The nanobody covered a largely hydrophobic surface of a bacterial XRE family transcriptional regulator, formed by helices and adjoining loops and bordered by charged side chains. All structures and outcomes here were computed, not measured, with each effect coming from a comparison of predicted interfaces.

Target sequence: MKKTIPGWDDTRITSSSGNIFVDLGFDEAEAQIMAMRVELMVSIEKHIAAQGWTQAEAAKRLGITQPRVSKLKKGAWDEFSVDMLLTLAARAGLHPELRLAA

Starting nanobody sequence: QLQLVESGGGLVQAGGSMRLSCAASGTIDGLLVGWHRQAPGKQRELVARILGGSTKYDDSVKGRFTISRDNTKNTVYLQMNSLKVEDTAVYYCAAYELIVGPGWKVQTYWGQGTQVTVSS

Here is the predicted structure of the unmutated complex.
Amino acid sequence: MKKTIPGWDDTRITSSSGNIFVDLGFDEAEAQIMAMRVELMVSIEKHIAAQGWTQAEAAKRLGITQPRVSKLKKGAWDEFSVDMLLTLAARAGLHPELRLAA
Amino acid sequence: QLQLVESGGGLVQAGGSMRLSCAASGTIDGLLVGWHRQAPGKQRELVARILGGSTKYDDSVKGRFTISRDNTKNTVYLQMNSLKVEDTAVYYCAAYELIVGPGWKVQTYWGQGTQVTVSS
């Protein structure tokens, strides 16, 4: 049985199409950066899985330690900068492109 | 499924201090954890959140409240100092987990809340 909290919507899942980070107290610029970091992390993890790499193989190809790969796979949002994630994507063979939408 | 249990609420005089705890049933490492509050007749609002070493506070509590975490105990704390009557609310802990898969999403987990009442 789900518990109901007075005065609160019983929402447990947030849509990936919205910018949840604004709702979590990040300003609009910070929220854009957070969303970009999440999208990069997800893309890299999907690529690792698609390639069938072990954690050790991923570490070698990405040029980082195995514990670092583990943090990437766990979605440790605060541990990877955009620069770092772009570098990891390139090393993985993903050919990242940066575009600015007006 | 992560479960969160708040504790430490109660009655306190204005100017006093109180520490709330949010105990998680599993690891909070890598999660964003926040404290929200809801006063009678008001919407729930974010009070403070912590992600790794990064913290952010609502302007109304800056300098008075401190959020911290202990990953070894899977617990997040809210130290509340210099309490005011307007801090009276139900305080809720929330955790936000990135779920990687076909499409990504942020899974939200809520505690049941703990009442904080500040008397003049």

Numbering is sequential along each chain and follows no antibody scheme. Initially, binder Leu32, Leu46, Arg49, Leu51 and Tyr96 together covered target Leu24, Phe26, Trp77 and Asp78. Further along CDR3, Leu98, Val100, Trp104 and Val106 extended the footprint to target Ile20, Gly75 and the helix bearing Val38 and Val42.

Round 1 considered p.Leu98Thr + p.Thr108Trp. Relative to the parent sequence, here the starting design, predicted affinity fell sharply. Binder Leu98 had nestled among target Val38, Gly75 and Trp77, while Thr108, also in CDR3, had no consistent partner. The mutant could not be placed reliably. A smaller, polar side chain at 98 may have suited that hydrophobic site poorly, but the added bulk at 108 could also have contributed.

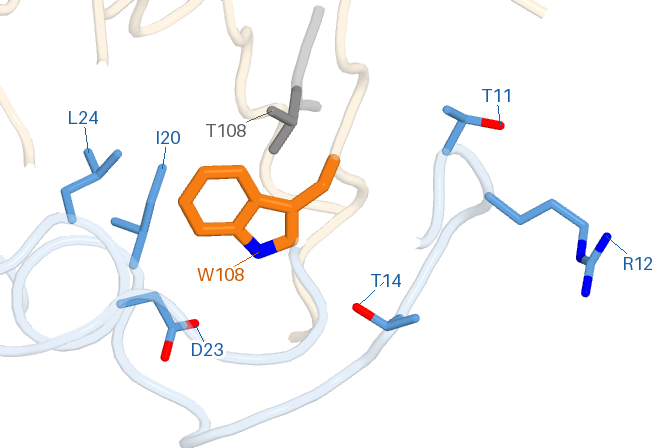
The p.Thr108Trp site, with the old side chain in gray, the new one in orange, and target residues including Thr11, Ile20 and Leu24 in blue. Each close-up shows one of several predicted models, with close polar atoms joined by dashes; the description keeps to bonds found in a majority of the models.

The p.Trp104Gly mutant of round 2 was expected to bind about as well as the parent sequence, which was retained. The CDR3 tryptophan had rested against target Val38, Glu39 and Val42 and hydrogen-bonded to Glu39, whereas glycine only grazed Val42. The nanobody shifted and its Leu98 reached target Met41, perhaps offsetting the loss of the ring.

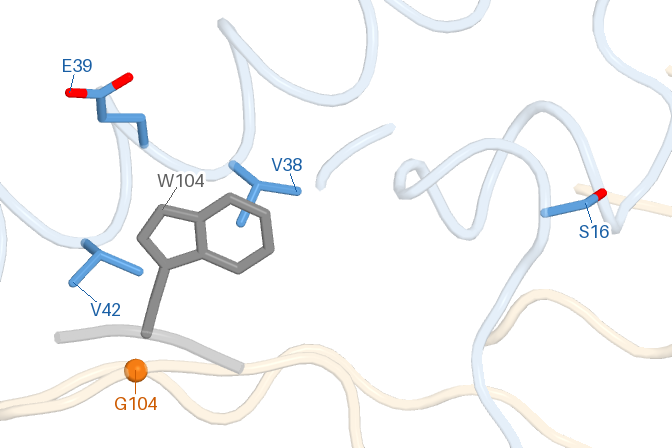
The p.Trp104Gly site with target Val38, Glu39 and Val42.

As for p.Val100Pro in round 3, the prediction was looser binding than with the parent sequence. Val100 of CDR3 had lain against Val42 and Glu45 on the target helix, and no dependable complex emerged with proline. Proline restricts the backbone and lacks an amide hydrogen, so it may have disturbed the shape of the loop.

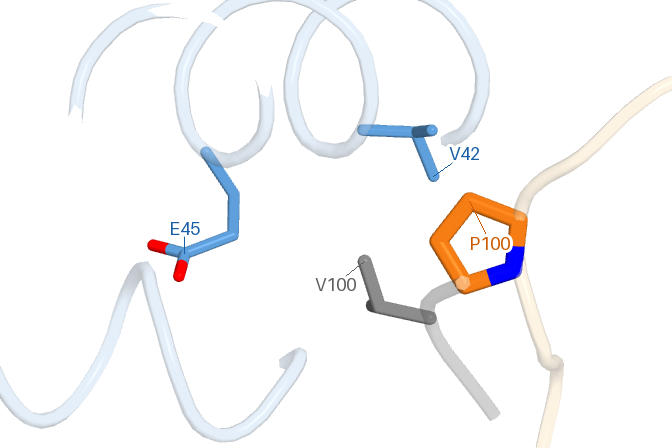
The p.Val100Pro variant laid onto the parent pose, beside target Val42 and Glu45.

Round 4 examined p.Tyr96Lys. Computed affinity dropped far below that of the parent sequence. The tyrosine, at the base of CDR3, had leaned on target Leu24, and the lysine variant had no well-defined placement. A flexible, charged side chain was probably a poor substitute for a ring beside this nonpolar residue.

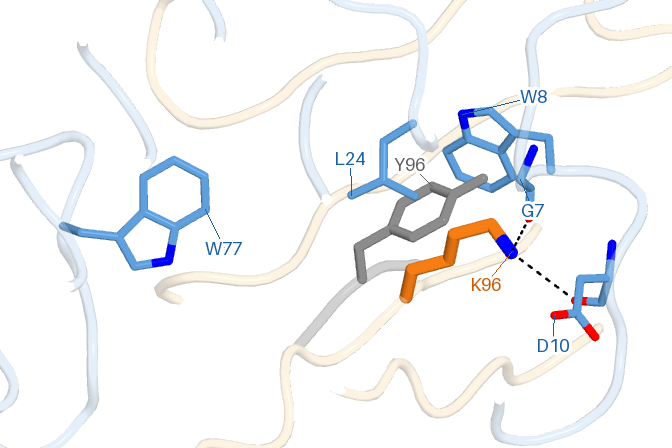
The p.Tyr96Lys site with target Trp8, Leu24 and Trp77.

The p.Gly101Ser mutant of round 5 was predicted to bind more avidly than the parent sequence and took its place. The CDR3 glycine had only brushed target Lys46, and serine made no lasting contact, so the contacts did not explain the gain. Serine allows fewer backbone conformations and might have steadied the loop.

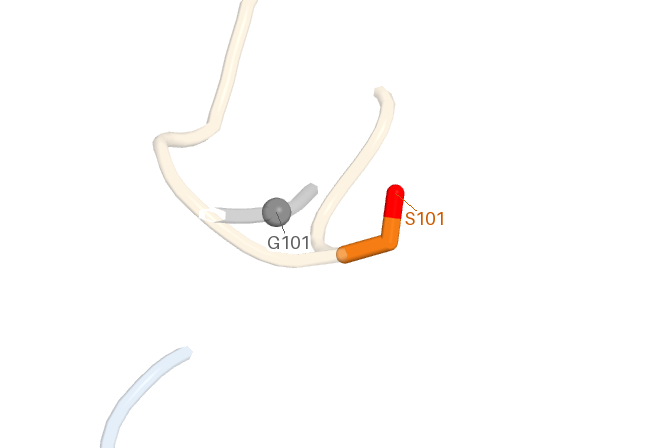
The p.Gly101Ser site, with no target residue near enough to be drawn.

With p.Leu98Tyr in round 6, modelled binding was much looser than for the new parent sequence. The binder's leucine had fitted between target Val38, Gly75 and Trp77, but tyrosine gave no trustworthy arrangement. Its long, rigid ring and polar hydroxyl may have been hard to accommodate. Both this and the earlier threonine-containing variant were consistent with a preference for a medium-sized aliphatic side chain.

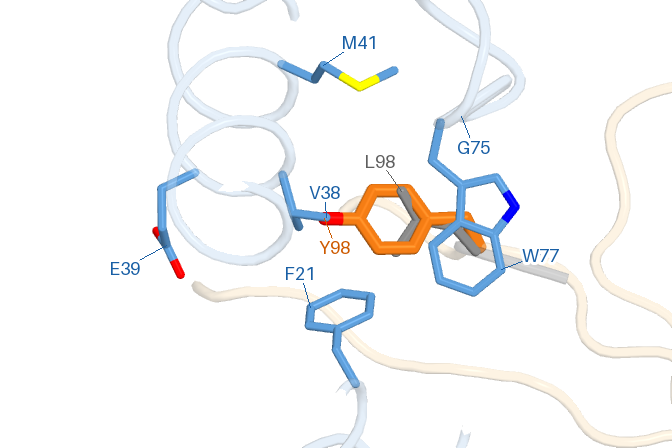
The p.Leu98Tyr variant laid onto the parent pose, among target Val38, Met41, Gly75 and Trp77.

Round 7 considered p.Val106Ser. Relative to the parent sequence, predicted affinity was greatly lowered. Val106 of CDR3 had bridged target Ile20 and Trp77, hydrophobic residues from distant parts of the chain. The mutant's position was uncertain, but a small hydroxyl side chain would plausibly have covered them less well than valine's methyl groups.

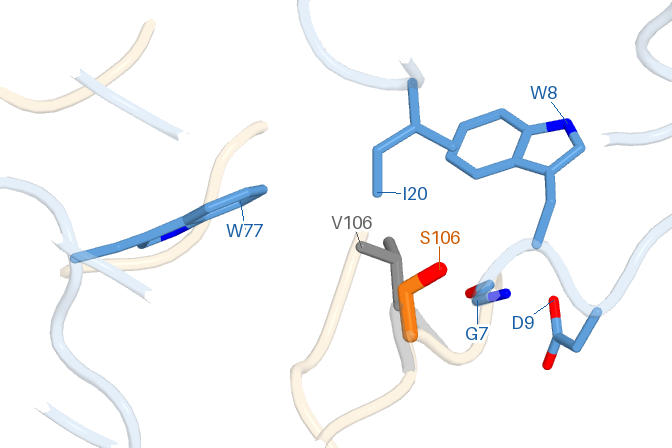
The p.Val106Ser variant superimposed on the parent pose, near target Trp8, Ile20 and Trp77.

The p.Trp104Ile + p.Gln107Lys mutant of round 8 was expected to bind far less avidly than the parent sequence. Binder Trp104 had contacted target Ile20, Val38 and Val42 and hydrogen-bonded to Glu39, while Gln107 of CDR3 had no regular partner. No reliable complex was obtained. Since glycine had been tolerated at 104, losing the ring seemed an incomplete explanation. Isoleucine's branching, the new positive charge at 107, or both may have been responsible.

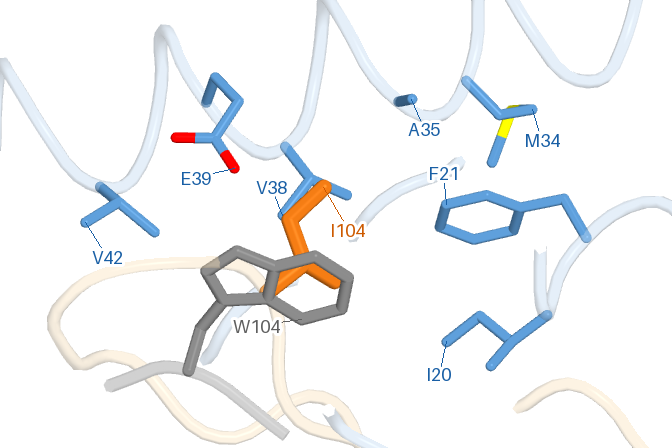
The p.Trp104Ile mutation laid onto the parent pose, with target Ile20, Val38, Glu39 and Val42.

As for p.Leu51Phe in round 9, the nanobody was predicted to bind more loosely than the parent sequence. Leu51 of CDR2 had touched target Trp77 and Asp78. Phenylalanine kept Trp77 but exchanged Asp78 for target Phe26 and Met34, and the nanobody moved. Binder Leu46, Leu98 and Val106 lost their respective contacts with target Leu24, Gly75 and Trp77, suggesting that the larger ring was accommodated at the expense of packing elsewhere.

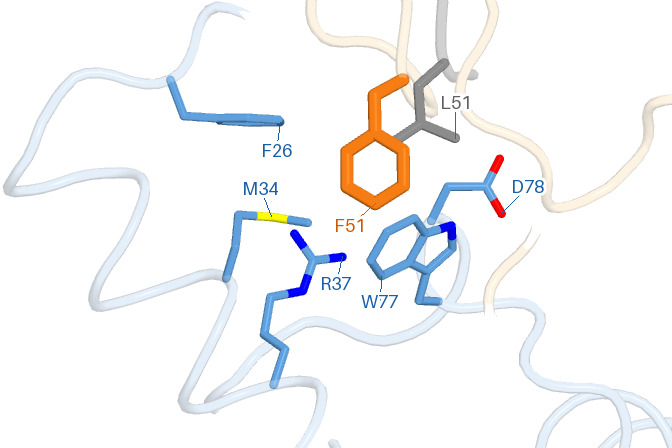
The p.Leu51Phe site with target Phe26, Met34, Trp77 and Asp78.

Round 10 examined p.Tyr96Gln. Computed affinity was much lower than for the parent sequence. In that parent, binder Tyr96 lay against target Trp8, Ile13 and Leu24, whereas the glutamine variant could not be positioned with confidence. Neutral glutamine fared badly just as lysine had, pointing to loss of the aromatic surface as the likelier shared cause than charge.

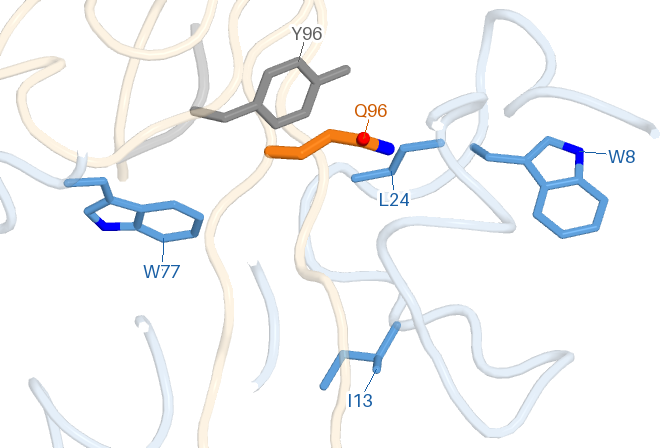
The p.Tyr96Gln site with target Trp8, Ile13, Leu24 and Trp77.

The p.Lys105Tyr mutant of round 11 was predicted to bind more avidly than the parent sequence and was carried forward. The CDR3 lysine had no stable contact, but tyrosine settled against target Arg12, whose flat, positive guanidinium group is generally better matched by a ring than by another cation. The pose also shifted: binder Val100 gained packing with target Met41 and a main-chain hydrogen bond with target Lys73, while binder Asp29 no longer lay near the like-charged target Glu79. Any of these changes could have helped.

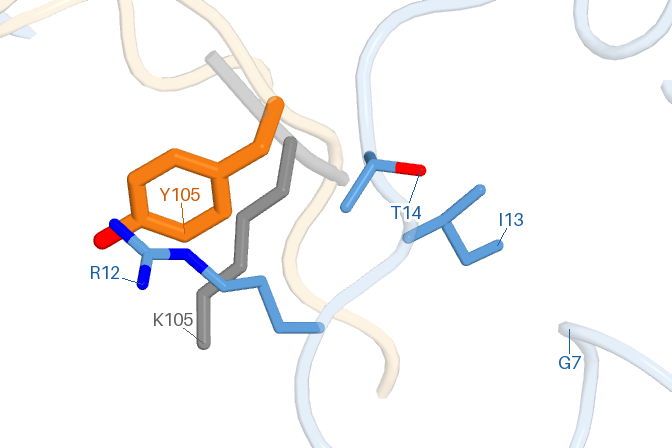
The p.Lys105Tyr site with target Arg12, Ile13 and Thr14.

With p.Leu31Tyr + p.Pro102Gly in round 12, modelled binding was tighter than for the parent sequence, and both mutations were kept. Position 31 of CDR1 only skimmed target Trp77 before and after. In CDR3, Pro102 had lacked a steady partner, whereas the Gly102 backbone hydrogen-bonded to target Glu45, and binder Trp104 regained its hydrogen bond to target Glu39. A more flexible loop may have fitted the helix better, although neither mutation was tested alone.

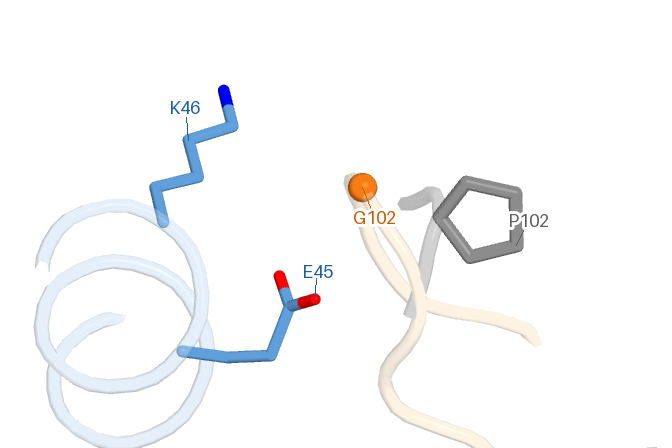
The p.Pro102Gly site with target Glu45 and Lys46.

Round 13 considered p.Arg49Trp + p.Gly52Asn, both in CDR2. Relative to the parent sequence, predicted affinity fell steeply. Binder Arg49 had hydrogen-bonded to the backbone of target Leu24, and binder Gly52 had lightly touched target Asp78. The mutant found no convincing placement. Tryptophan may have failed to replace arginine's hydrogen bond, or asparagine may have crowded the loop, and the two effects could not be separated.

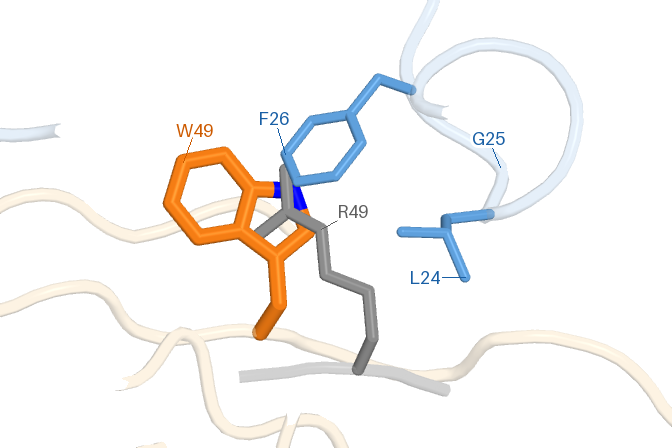
The p.Arg49Trp site with target Leu24, Gly25 and Phe26.

The p.Glu97Asp + p.Tyr105Asp mutant of round 14 was expected to bind far less avidly than the parent sequence. Glu97 and Tyr105 of CDR3 had rested on target Lys74 and Arg12, respectively, and the mutant's binding mode was unresolved. Aspartate might seem a natural partner for those basic residues, but its short side chain offers little packing surface, which may have mattered at either position.

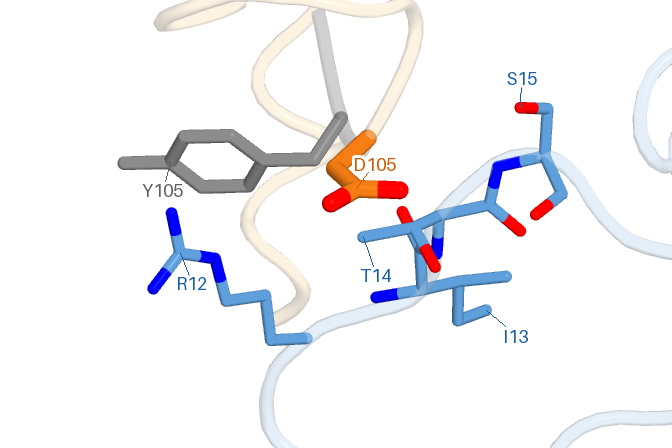
The p.Tyr105Asp mutation laid onto the parent pose, beside target Arg12, Ile13 and Thr14.

As for p.Glu97Met in round 15, predicted binding was about level with the parent sequence, and the mutation was not kept. Methionine lay against target Lys74 as glutamate had, although binder Leu51 lost contact with target Phe26 and binder Trp104 lost its hydrogen bond to target Glu39. Position 97 apparently did not need a negative charge when a similarly long side chain was present.

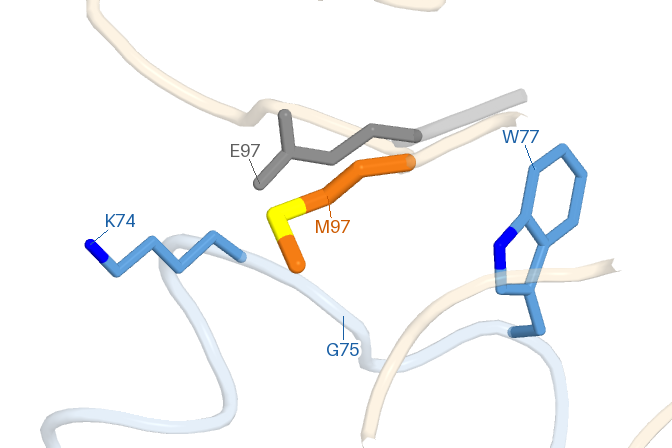
The p.Glu97Met site with target Lys74, Gly75 and Trp77.

Round 16 examined p.Leu32Arg. Computed affinity was far below that of the parent sequence. Leu32 of CDR1 had sat in the cluster of target Leu24, Phe26 and Trp77. Arginine instead lay along target Ala76, Trp77 and Asp78, forming salt bridges with Asp78 and Glu79. The shifted nanobody gained some contacts, including a hydrogen bond from its Gly52 backbone to target Asp78. However, its Lys56 lost a salt bridge to target Glu30, and its Tyr96 and Leu98 lost backbone hydrogen bonds to target Trp77 and Gly75. The new charge pairs seemingly could not repay the lost packing and alignment.

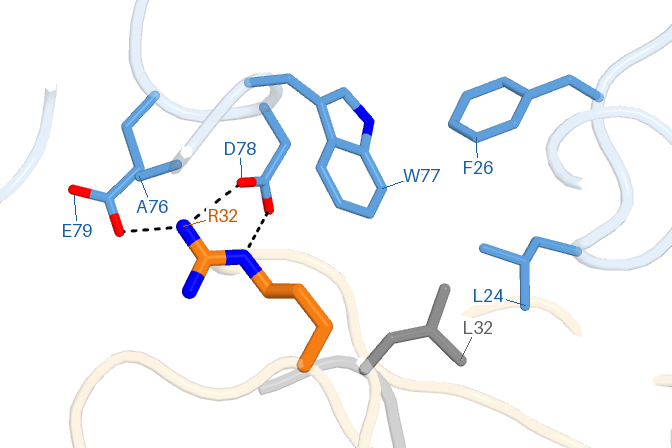
The p.Leu32Arg site with target Leu24, Phe26, Trp77, Asp78 and Glu79.

The p.Trp104Phe + p.Thr108Ala mutant of round 17 was expected to bind much like the parent sequence, which stayed in place. Binder Phe104 retained target Ile20, Phe21 and Val38 but lost Val42 and the hydrogen bond to Glu39. Binder Ala108 preserved a main-chain hydrogen bond with target Thr11 and added packing against Ile13. Elsewhere, binder Lys56 gained a salt bridge with target Asp27, and binder Gln107 leaned on target Thr11. Gains and losses may have balanced.

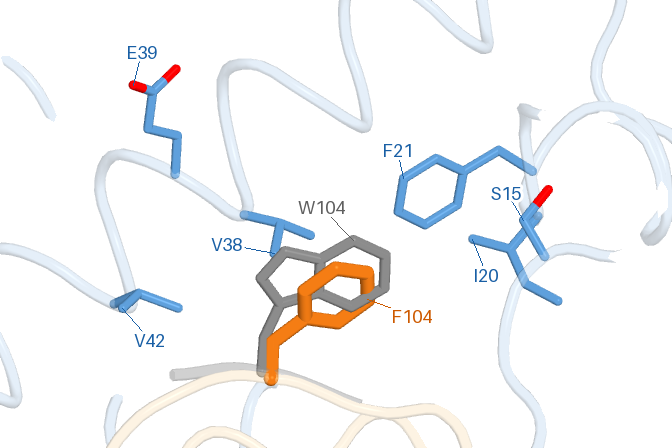
The p.Trp104Phe site with target Ile20, Phe21, Val38, Glu39 and Val42.

With p.Gly102Tyr in round 18, modelled binding was looser than for the parent sequence. The hydrogen bond from the CDR3 glycine backbone to target Glu45 disappeared, and tyrosine found no consistent contact in exchange. Proline had also lacked that bond, suggesting that it depended on a backbone shape most accessible to glycine.

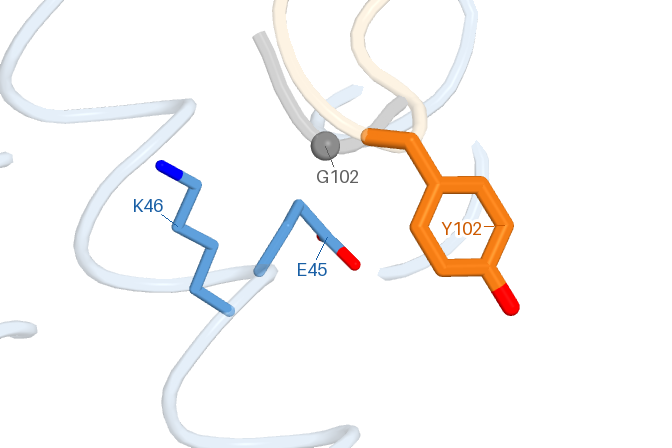
The p.Gly102Tyr site with target Glu45 and Lys46.

The best design overall was the one from round 12, carrying p.Leu31Tyr + p.Gly101Ser + p.Pro102Gly + p.Lys105Tyr. It was predicted to bind far better than the starting nanobody, with moderate confidence in its modelled interface.

Final nanobody sequence: QLQLVESGGGLVQAGGSMRLSCAASGTIDGYLVGWHRQAPGKQRELVARILGGSTKYDDSVKGRFTISRDNTKNTVYLQMNSLKVEDTAVYYCAAYELIVSGGWYVQTYWGQGTQVTVSS

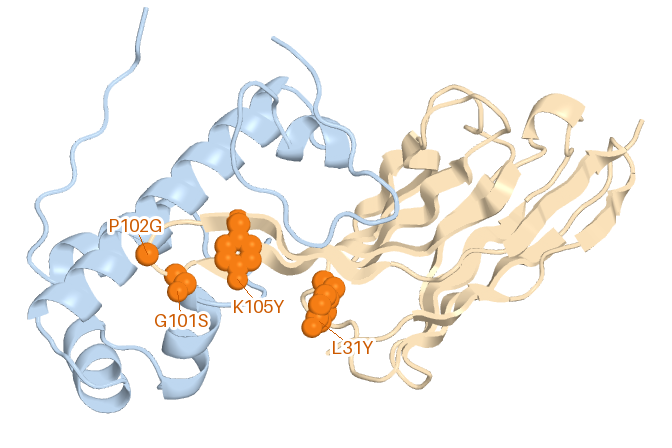
The whole final complex, with the target in pale blue, the binder in pale orange and the side chains that differ from the start as orange spheres.

Overall, the predictions favored a binder that covered the target's Ile20, Leu24, Phe26, Val38 and Trp77 with hydrophobic side chains of suitable size: leucine at binder positions 32, 51 and 98, tyrosine at 96 and valine at 106. Around this core, they favored binder Val100 against the target helix, serine at 101, a flexible glycine at 102 near target Glu45, and tyrosine at 105 beside target Arg12. Main-chain hydrogen bonds joined CDR3 to target Thr11, Lys73 and Gly75, while binder Arg49 and Lys56 supplied polar links to the target's Leu24 backbone and Glu30.

There was more latitude at binder position 97, which accepted methionine, and at 104, which accepted glycine in the starting design and phenylalanine alongside Ala108. The predictions argued against replacing core side chains with charged or small polar ones, even where salt bridges resulted, and against aromatic rings at 51, 98 or 102 and proline at 100.